The target is a DUF2971 domain-containing protein from Sphingomonadaceae, and the sequence below may be just one domain of it. The binder is an antibody Fv, a heavy-chain and a light-chain variable domain.

Target: MPKRQVHLKRFTSIGSAIDTLRNRRLAFVNPDKWDDRNDAEFMRLYRNRSGREGLKALCCTESSETYHHWKVFTQPADGCFIELDRRQLLDSIRADARYRANAVDYIHLNEIEDCDYDIASLPFLKGAGFGPEQEFRVIFEGACDEEVHFLTIDLAWIKRIVLNPWIAPTIFDSVAETFREISGNPELDVVASSLTNSQTWLRWGRSISRRGV

Starting binder: VH: EVQLQESGPSLVKPSQTLSLTCSVTGDSVSKRRWSWIRKFPGNKLEYMGYINKRGKTKYHPSLKSRISITRDTSKNQHYLQLSSVTTEDTATYYCANGDLEYWGEGTLVTVSA VL: DIVLTQSPATLSVTPGDSVSLSCRASQSVARVLHWYQQKSHESPRLLIKYATELVSGIPSRFSGSGSGTDFTLSINSVETEDFGMYFCQQPYRSPTTFGGGTKLEIK

Backbone model:
Amino acid sequence: MPKRQVHLKRFTSIGSAIDTLRNRRLAFVNPDKWDDRNDAEFMRLYRNRSGREGLKALCCTESSETYHHWKVFTQPADGCFIELDRRQLLDSIRADARYRANAVDYIHLNEIEDCDYDIASLPFLKGAGFGPEQEFRVIFEGACDEEVHFLTIDLAWIKRIVLNPWIAPTIFDSVAETFREISGNPELDVVASSLTNSQTWLRWGRSISRRGV
Amino acid sequence: EVQLQESGPSLVKPSQTLSLTCSVTGDSVSKRRWSWIRKFPGNKLEYMGYINKRGKTKYHPSLKSRISITRDTSKNQHYLQLSSVTTEDTATYYCANGDLEYWGEGTLVTVSA
Amino acid sequence: DIVLTQSPATLSVTPGDSVSLSCRASQSVARVLHWYQQKSHESPRLLIKYATELVSGIPSRFSGSGSGTDFTLSINSVETEDFGMYFCQQPYRSPTTFGGGTKLEIK
């Protein structure tokens, strides 16, 4: 059976999503600017050993959304994620040797010291404690003097955009209307995450309160 | 300075197992990754595989079913075994460190009936 | 497997000549390409790492250039001790592979 709904989630800002829709492009960013110093260290090592000075990355996840994804990869009240068709994105870059894409491999700290990974594999390594992220990474390793590299995309690759769960309903309406207008697609699927409204979590809170009393 | 020396038989019959020892001085076998490389008649070099400082191995895919690299940290040695040899395995065998900076002198192994 | 093709197979020169040896990779190895020298009855000796980095103790008449798929080892004013085999090697992607070698010989 062919896989259904194999999508990549690109966590980003609402402002960056506007750029994606208006200019039909995805941003690859300089890994030197990443907050996670261990992750940046593997990318820096790769750049130094390979000489790929223009190295940029687009980071996505293959997993369901979590609090971690929102808190780490966005400013949560200004965050969203763009769901991208994995096959269409990868097909678009397959013939271009400047791009590589792979799921991130999560390894133990002591394995990192003993690890016999190829130099080519360094951009796709991360510490085991980050495994729940299930990161899927696309890198650009062509010449680039700018801080950001852009990949032109087809907006048909965007399956939906999910706004953060903390967004006010009136702000949600304004953002969703803006996205549909600038994309030229009044049918663009824009929803808000329900992550903070989990009834299972609320029922657990009520259950604990009753039992503690 | 790191020094490596290969030893073992120079003649092996087809279908037997080729066994070589690499003796290491000037460094500890337990602290580094160690490699085996062979050079065929006609000057073709082939990287065979390594054993890392934790004792884990990685082998060239074409050799995976026949090769074994092991070590003895108390003797400061590592070993190559290649099973089911044929005349096509005739080569000069080298041990080296993981970065292929330091090489042994090499030992010619002839596979002949 | 990444194939490294070295040319020419043999290069005959007189001491004092300047020469260039070519290594071409079947796909990009970035700058991750090393050069070795092997003289008769000796083991290989690392000359250049990462395409251009001269190893400590190697004479400055050796230099390397290139990136991606096309690499060159240059010897400025060949000396008699330079005759022998030269190999390129890539550890960029498994399995690690070597070129077929260039024999540098006296005319």

Numbering runs sequentially along each chain shown and does not follow an antibody numbering scheme. The structures and binding outcomes on this page all come from computation, not from the bench, so whether any of these sequences really binds is unknown.

The site has two halves. The heavy chain faces an acidic stretch of the target that includes D114, D116 and D118. The light chain covers target residues Y46 and R49 to R52, then I119 and A120, with target R100 nearby. In the starting model, heavy-chain K53 pairs with target D114, and light-chain R31 bonds backbone to backbone with target S50. Each mutant below is compared with the parent sequence, meaning the best design so far.

## Mutant 1: heavy-chain Y50W, light-chain Y92L

In the parent sequence, heavy-chain Y50 packs against target D116 and hydrogen-bonds to its backbone. Light-chain Y92 hydrogen-bonds to target Y46, packs on Y46, I119 and A120, and shares a backbone-backbone hydrogen bond with A120. If both replacements are introduced, binding to the target is predicted to weaken greatly. The parent sequence stays as it is. The model settles on no reliable pose, so there are no new contacts to compare. One likely factor is that leucine has neither the ring nor the hydroxyl of Y92.

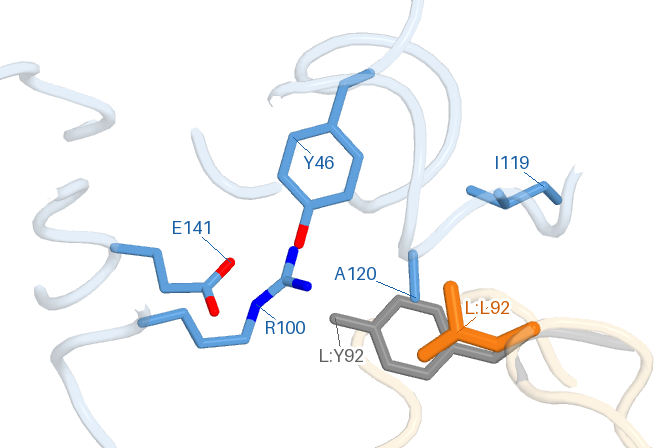
Light-chain Y92L laid onto the parent pose, with the old side chain in gray, the new one in orange and target residues Y46, R100, I119, A120 and E141 in blue. Dashes in these pictures mark polar contacts in a single prediction; a bond that most other predictions lack is treated as absent in the text.

## Mutant 2: light-chain R93Y, light-chain S94P

Light-chain R93 sits close to target R100, like charge near like charge. Its neighbor S94 hydrogen-bonds to target D118 through both backbone and side chain. The interaction made by the R93Y and S94P variant is predicted to lose a great deal of strength against the parent sequence, which is kept. No dependable pose emerges. Proline has no hydroxyl, so it cannot replace serine's side-chain bond to D118, which may contribute.

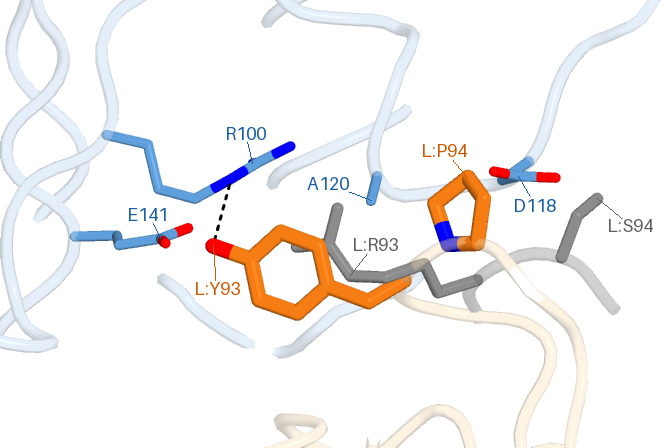
Light-chain R93Y and S94P beside target residues R100, D118, A120 and E141.

## Mutant 3: heavy-chain K58N, light-chain A30G

Heavy-chain K58 only grazes target D116 and D118, while light-chain A30 packs on target S50. When introduced into this binder, K58N and A30G together are predicted to impair binding severely, and the parent sequence is unchanged. The modelled pose is unreliable. Asparagine lacks the positive charge that lysine holds near two aspartates, a plausible part of the loss, though the pair cannot be separated.

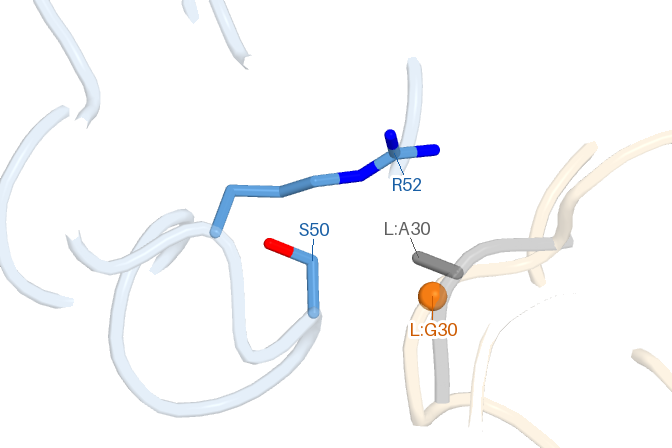
Light-chain A30G beside target residues S50 and R52.

## Mutant 4: heavy-chain R54K, light-chain Y92L

Heavy-chain R54 makes only marginal contact with target N110, E111 and D114. Light-chain Y92 still holds its place over target Y46, I119 and A120. The predicted effect of R54K with Y92L is strongly unfavorable, and neither is carried forward. Again the model gives no trustworthy pose. Lysine keeps the positive charge of R54, so the missing aromatic ring at light-chain 92 is the more likely suspect, but this is not isolated.

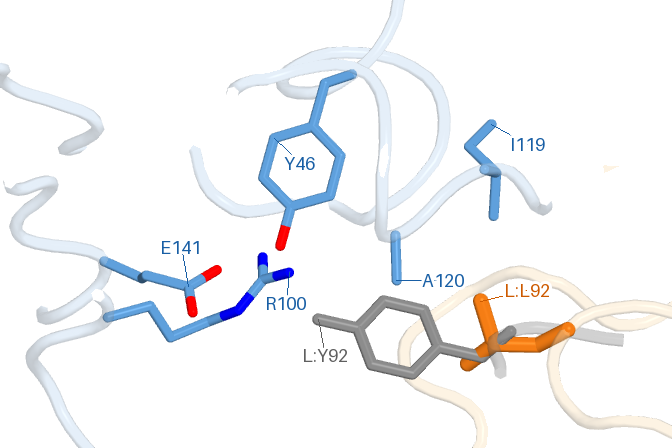
Light-chain Y92L beside target residues Y46, R100, I119, A120 and E141.

## Mutant 5: light-chain A30T, light-chain R93L

Light-chain A30 packs on target S50, and light-chain R93 lies near the like-charged R100 of the target. The sequence containing A30T and R93L is predicted to bind the target more tightly, so both replacements join the parent sequence. T30 packs on target S50 and R52 and hydrogen-bonds to the backbone of S50. L93 packs on target D118 and A120, and light-chain R31 gains a hydrogen bond to the backbone of target R49. Removing a positive charge from the neighborhood of R100 probably helps, but the two replacements share the credit.

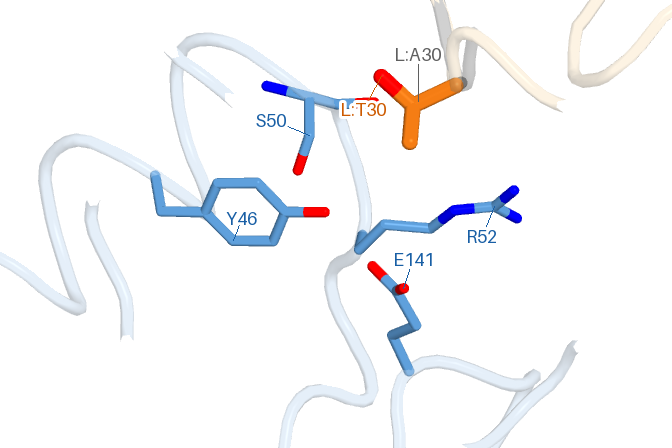
Light-chain A30T beside target residues Y46, S50, R52 and E141.

## Mutant 6: light-chain T30L, light-chain Y92L

Light-chain T30 now hydrogen-bonds to the backbone of target S50 and packs on S50 and R52. Y92 keeps its earlier contacts and adds a backbone-backbone hydrogen bond with target I119. If T30L and Y92L are introduced, binding is predicted to weaken greatly, and the parent sequence stands. No reliable pose is found. Both replacements give up a hydroxyl that hydrogen-bonds to the target, which may be the reason.

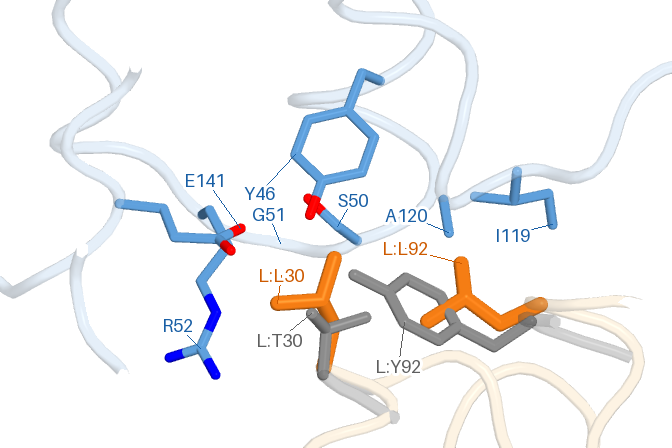
Light-chain T30L and Y92L laid onto the parent pose, with target residues Y46, S50, G51, R52, I119, A120 and E141.

## Mutant 7: heavy-chain N52W, light-chain Y50H

Heavy-chain N52 hydrogen-bonds to target D116, and light-chain Y50 packs on target R49. The interaction made by the N52W and Y50H variant is predicted to be far weaker than that of the parent sequence, which remains in place. The model offers no confident placement. Tryptophan is much bulkier and less polar than asparagine, a poor match for a spot beside an aspartate, though light-chain Y50H may also contribute.

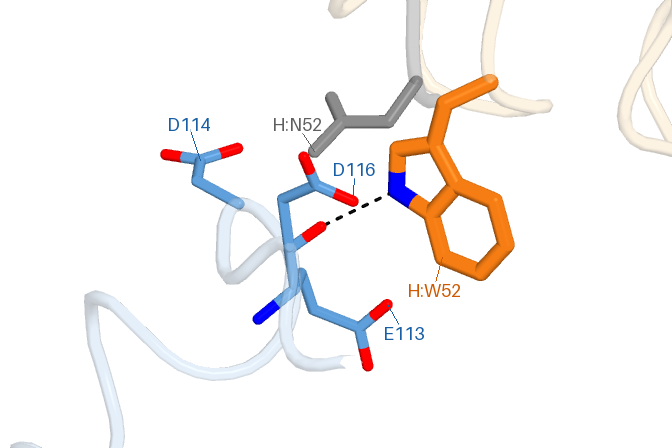
Heavy-chain N52W beside target residues E113, D114 and D116.

## Mutant 8: heavy-chain R33Y, heavy-chain Y50F

Heavy-chain R33 has no steady contact with the target, and heavy-chain Y50 hydrogen-bonds to the backbone of target D116. When introduced into this binder, R33Y and Y50F are predicted to improve binding, and both are carried forward. Y33 and F50 each pack on target C115. Nearby, heavy-chain N52 and K53 now pack on target E113, and K53 adds a backbone hydrogen bond to it, while heavy-chain R54 loses its packing and salt bridge with target D114. Two aromatic rings against C115 plausibly outweigh the lost bonds, but the model does not say which ring matters more.

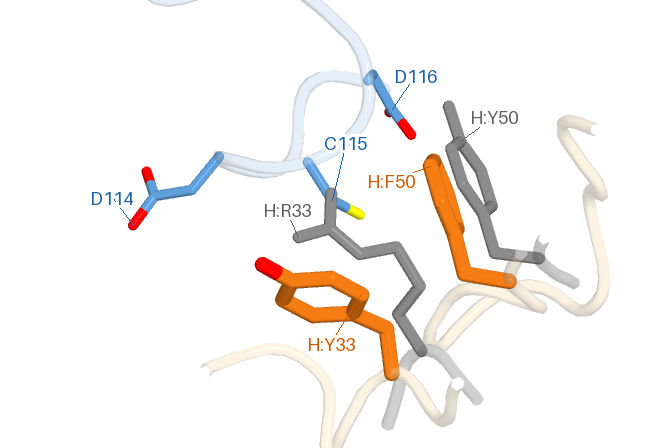
Heavy-chain R33Y and Y50F beside target residues D114, C115 and D116.

## Mutant 9: light-chain L93F, light-chain S94T

Light-chain L93 packs on target D118 and A120, and S94 hydrogen-bonds to D118 through backbone and side chain. The predicted effect of L93F with S94T is unfavorable, and the parent sequence is retained. T94 keeps both hydrogen bonds and adds packing on D118, but F93 touches only A120, and heavy-chain K58 loses its salt bridge with D118. That lost charge pairing is a likely cost.

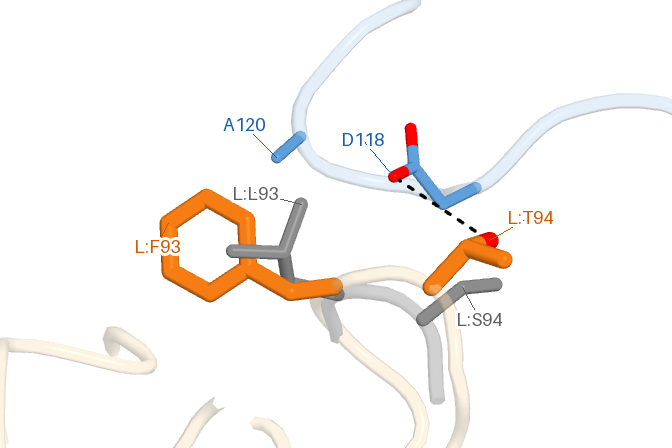
Light-chain L93F and S94T beside target residues D118 and A120.

## Mutant 10: heavy-chain N52H, light-chain T30R

Heavy-chain N52 packs on target E113 and hydrogen-bonds to D116; light-chain T30 packs on target S50 and R52. The sequence containing N52H and T30R is predicted to bind the target much more loosely, so neither replacement is kept. Yet the new contacts look rich. H52 hydrogen-bonds to E113 and packs on E113 and C115, while R30 forms a salt bridge with target E141 and hydrogen-bonds to S50 and the backbone of E53. Heavy-chain K53 loses its contacts with E113, and R54 its hydrogen bond to the backbone of E111. These contacts do not fully explain so large a drop.

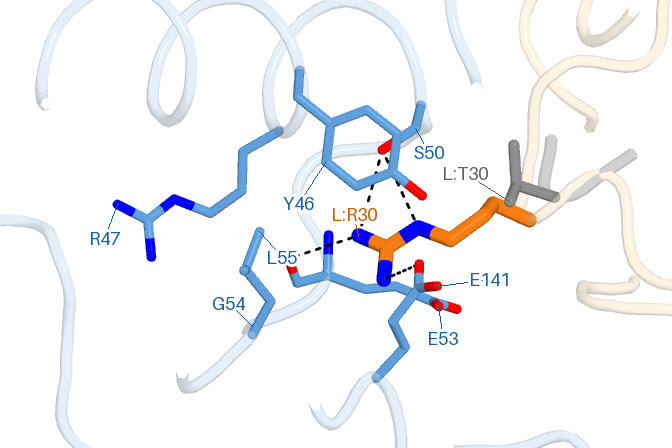
Light-chain T30R beside target residues Y46, R47, S50, E53, G54, L55 and E141.

## Mutant 11: heavy-chain Y33Q, light-chain P91K

Heavy-chain Y33 packs on target C115, and light-chain P91 only brushes target I119. If Y33Q and P91K are introduced, binding is predicted to weaken, and the parent sequence holds. Q33 still packs on C115, and K91 makes only slight contact with C115 and I119. Heavy-chain N52 no longer packs on E113, and R54 loses its hydrogen bonds to E111 and E113. Glutamine is polar and has no aromatic ring, which may make it a poorer partner for C115.

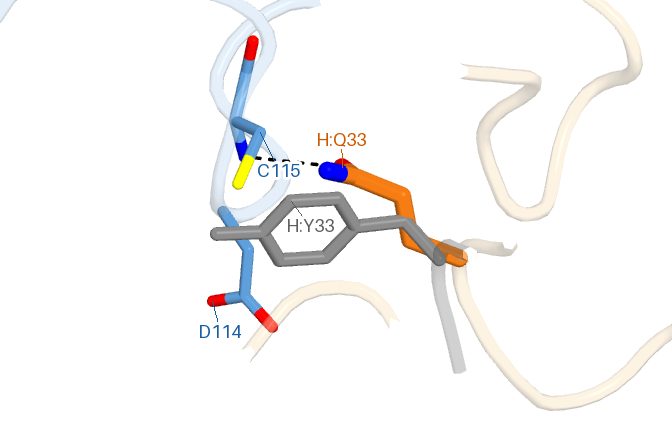
Heavy-chain Y33Q beside target residues D114 and C115.

## Mutant 12: heavy-chain F50V, light-chain Y92M

Heavy-chain F50 packs on target C115. Light-chain Y92 bonds to and packs on target Y46, and holds I119 and A120 through packing and backbone bonds. The interaction made by the F50V and Y92M variant is predicted to lose much of its strength, and the parent sequence is unchanged. No firm pose results. Both replacements remove an aromatic ring, a likely cause that cannot be pinned to either one.

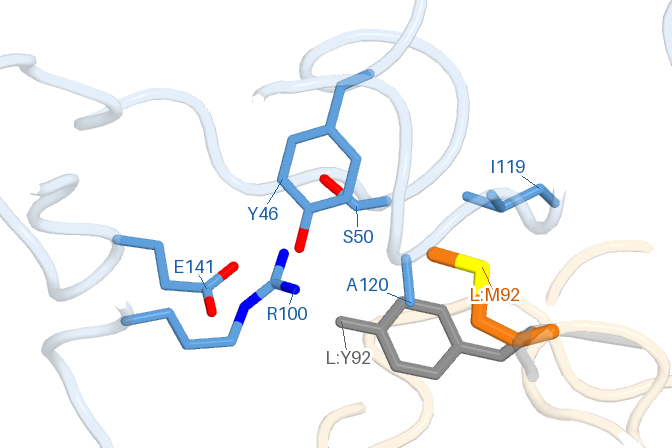
Light-chain Y92M laid onto the parent pose, with target residues Y46, S50, R100, I119, A120 and E141.

## Mutant 13: light-chain V29I, light-chain T30A

Light-chain V29 has no steady contact with the target, and T30 packs on target S50 and R52. When introduced into this binder, V29I and T30A are predicted to have about no effect on binding, so the parent sequence keeps V29 and T30. I29 still makes no steady contact, and A30 packs on the same two residues as T30. The unchanged contacts fit the unchanged prediction.

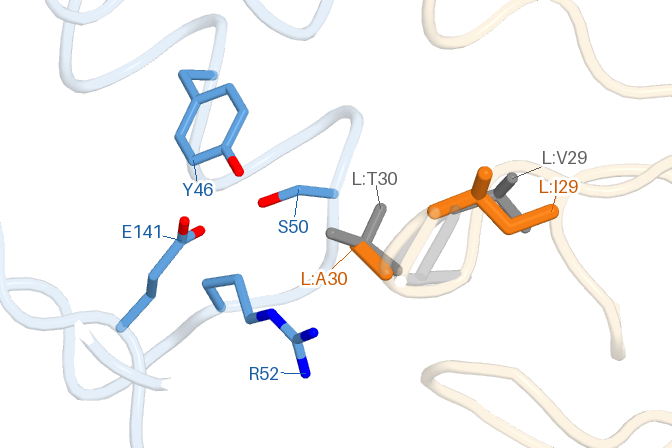
Light-chain V29I and T30A beside target residues Y46, S50, R52 and E141.

## Mutant 14: heavy-chain F50A, light-chain Y92N

The same two aromatic residues are replaced here: heavy-chain F50, against target C115, and light-chain Y92, against target Y46, I119 and A120. The predicted effect of F50A with Y92N is strongly unfavorable, and the parent sequence stays. The pose shifts. A50 has no steady contact, and N92 keeps only the backbone-backbone hydrogen bond with A120. Heavy-chain N52 and R54 also lose contacts with E113 and E111. Small side chains probably leave both spots underfilled.

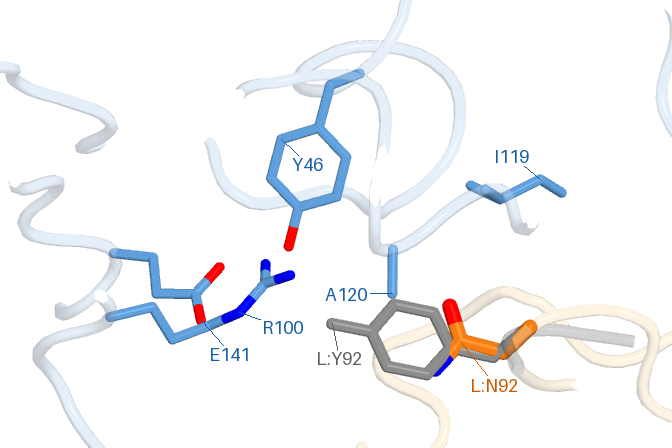
Light-chain Y92N beside target residues Y46, R100, I119, A120 and E141.

## Mutant 15: heavy-chain N52G, light-chain Y92D

Heavy-chain N52 packs on target E113 and hydrogen-bonds to D116, and light-chain Y92 makes its usual contacts with Y46, I119 and A120. The sequence containing N52G and Y92D is predicted to bind the target far more loosely, and neither replacement is adopted. The model finds no convincing pose. Glycine has no side chain to hydrogen-bond to D116, and aspartate has no ring to pack with, so either could contribute.

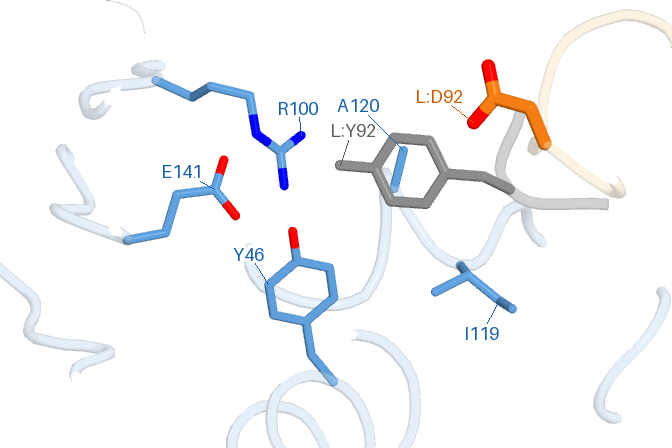
Light-chain Y92D laid onto the parent pose, with target residues Y46, R100, I119, A120 and E141.

## The overall best

The best design is mutant 8, which carries light-chain A30T and R93L plus heavy-chain R33Y and Y50F. It is predicted to bind far better than the starting binder.

Final binder: VH: EVQLQESGPSLVKPSQTLSLTCSVTGDSVSKRYWSWIRKFPGNKLEYMGFINKRGKTKYHPSLKSRISITRDTSKNQHYLQLSSVTTEDTATYYCANGDLEYWGEGTLVTVSA VL: DIVLTQSPATLSVTPGDSVSLSCRASQSVTRVLHWYQQKSHESPRLLIKYATELVSGIPSRFSGSGSGTDFTLSINSVETEDFGMYFCQQPYLSPTTFGGGTKLEIK

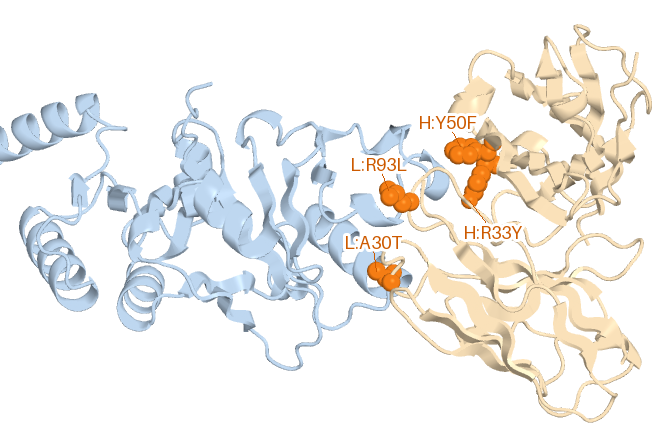
The whole final complex, with the target in pale blue, the binder in pale orange and the side chains that differ from the start as orange spheres.

## What this target wants from a binder

On the light chain, the predictions favor tyrosine at position 92, where it can both pack on and hydrogen-bond to target Y46 while covering I119 and A120. Leucine, methionine, asparagine and aspartate all do far worse there, though always alongside a second replacement. Position 93 favors leucine; arginine sits near target R100, and the larger phenylalanine and tyrosine fare worse in their pairs. Position 94 wants a small side chain with a hydroxyl to reach D118: threonine keeps serine's bonds, while proline cannot. At position 30, threonine and alanine look interchangeable, whereas glycine, leucine and arginine all appear in much weaker mutants.

On the heavy chain, aromatic side chains at 33 and 50 suit target C115. Phenylalanine is the favored choice at 50, while valine, alanine and the bulkier tryptophan all appear in failing pairs. Asparagine at 52 serves target D116 and E113, and tryptophan, histidine and glycine each coincide with a large predicted loss. Basic residues at 53, 54 and 58 match the acidic stretch from E111 to D118 and are best left positive.

The things to avoid are a small or non-aromatic residue at light-chain 92 or heavy-chain 50, and a positive charge facing R100. A longer list of contacts is no guarantee either, as mutant 10 shows. Because every mutant here carries two replacements, these position-by-position lessons remain inferences.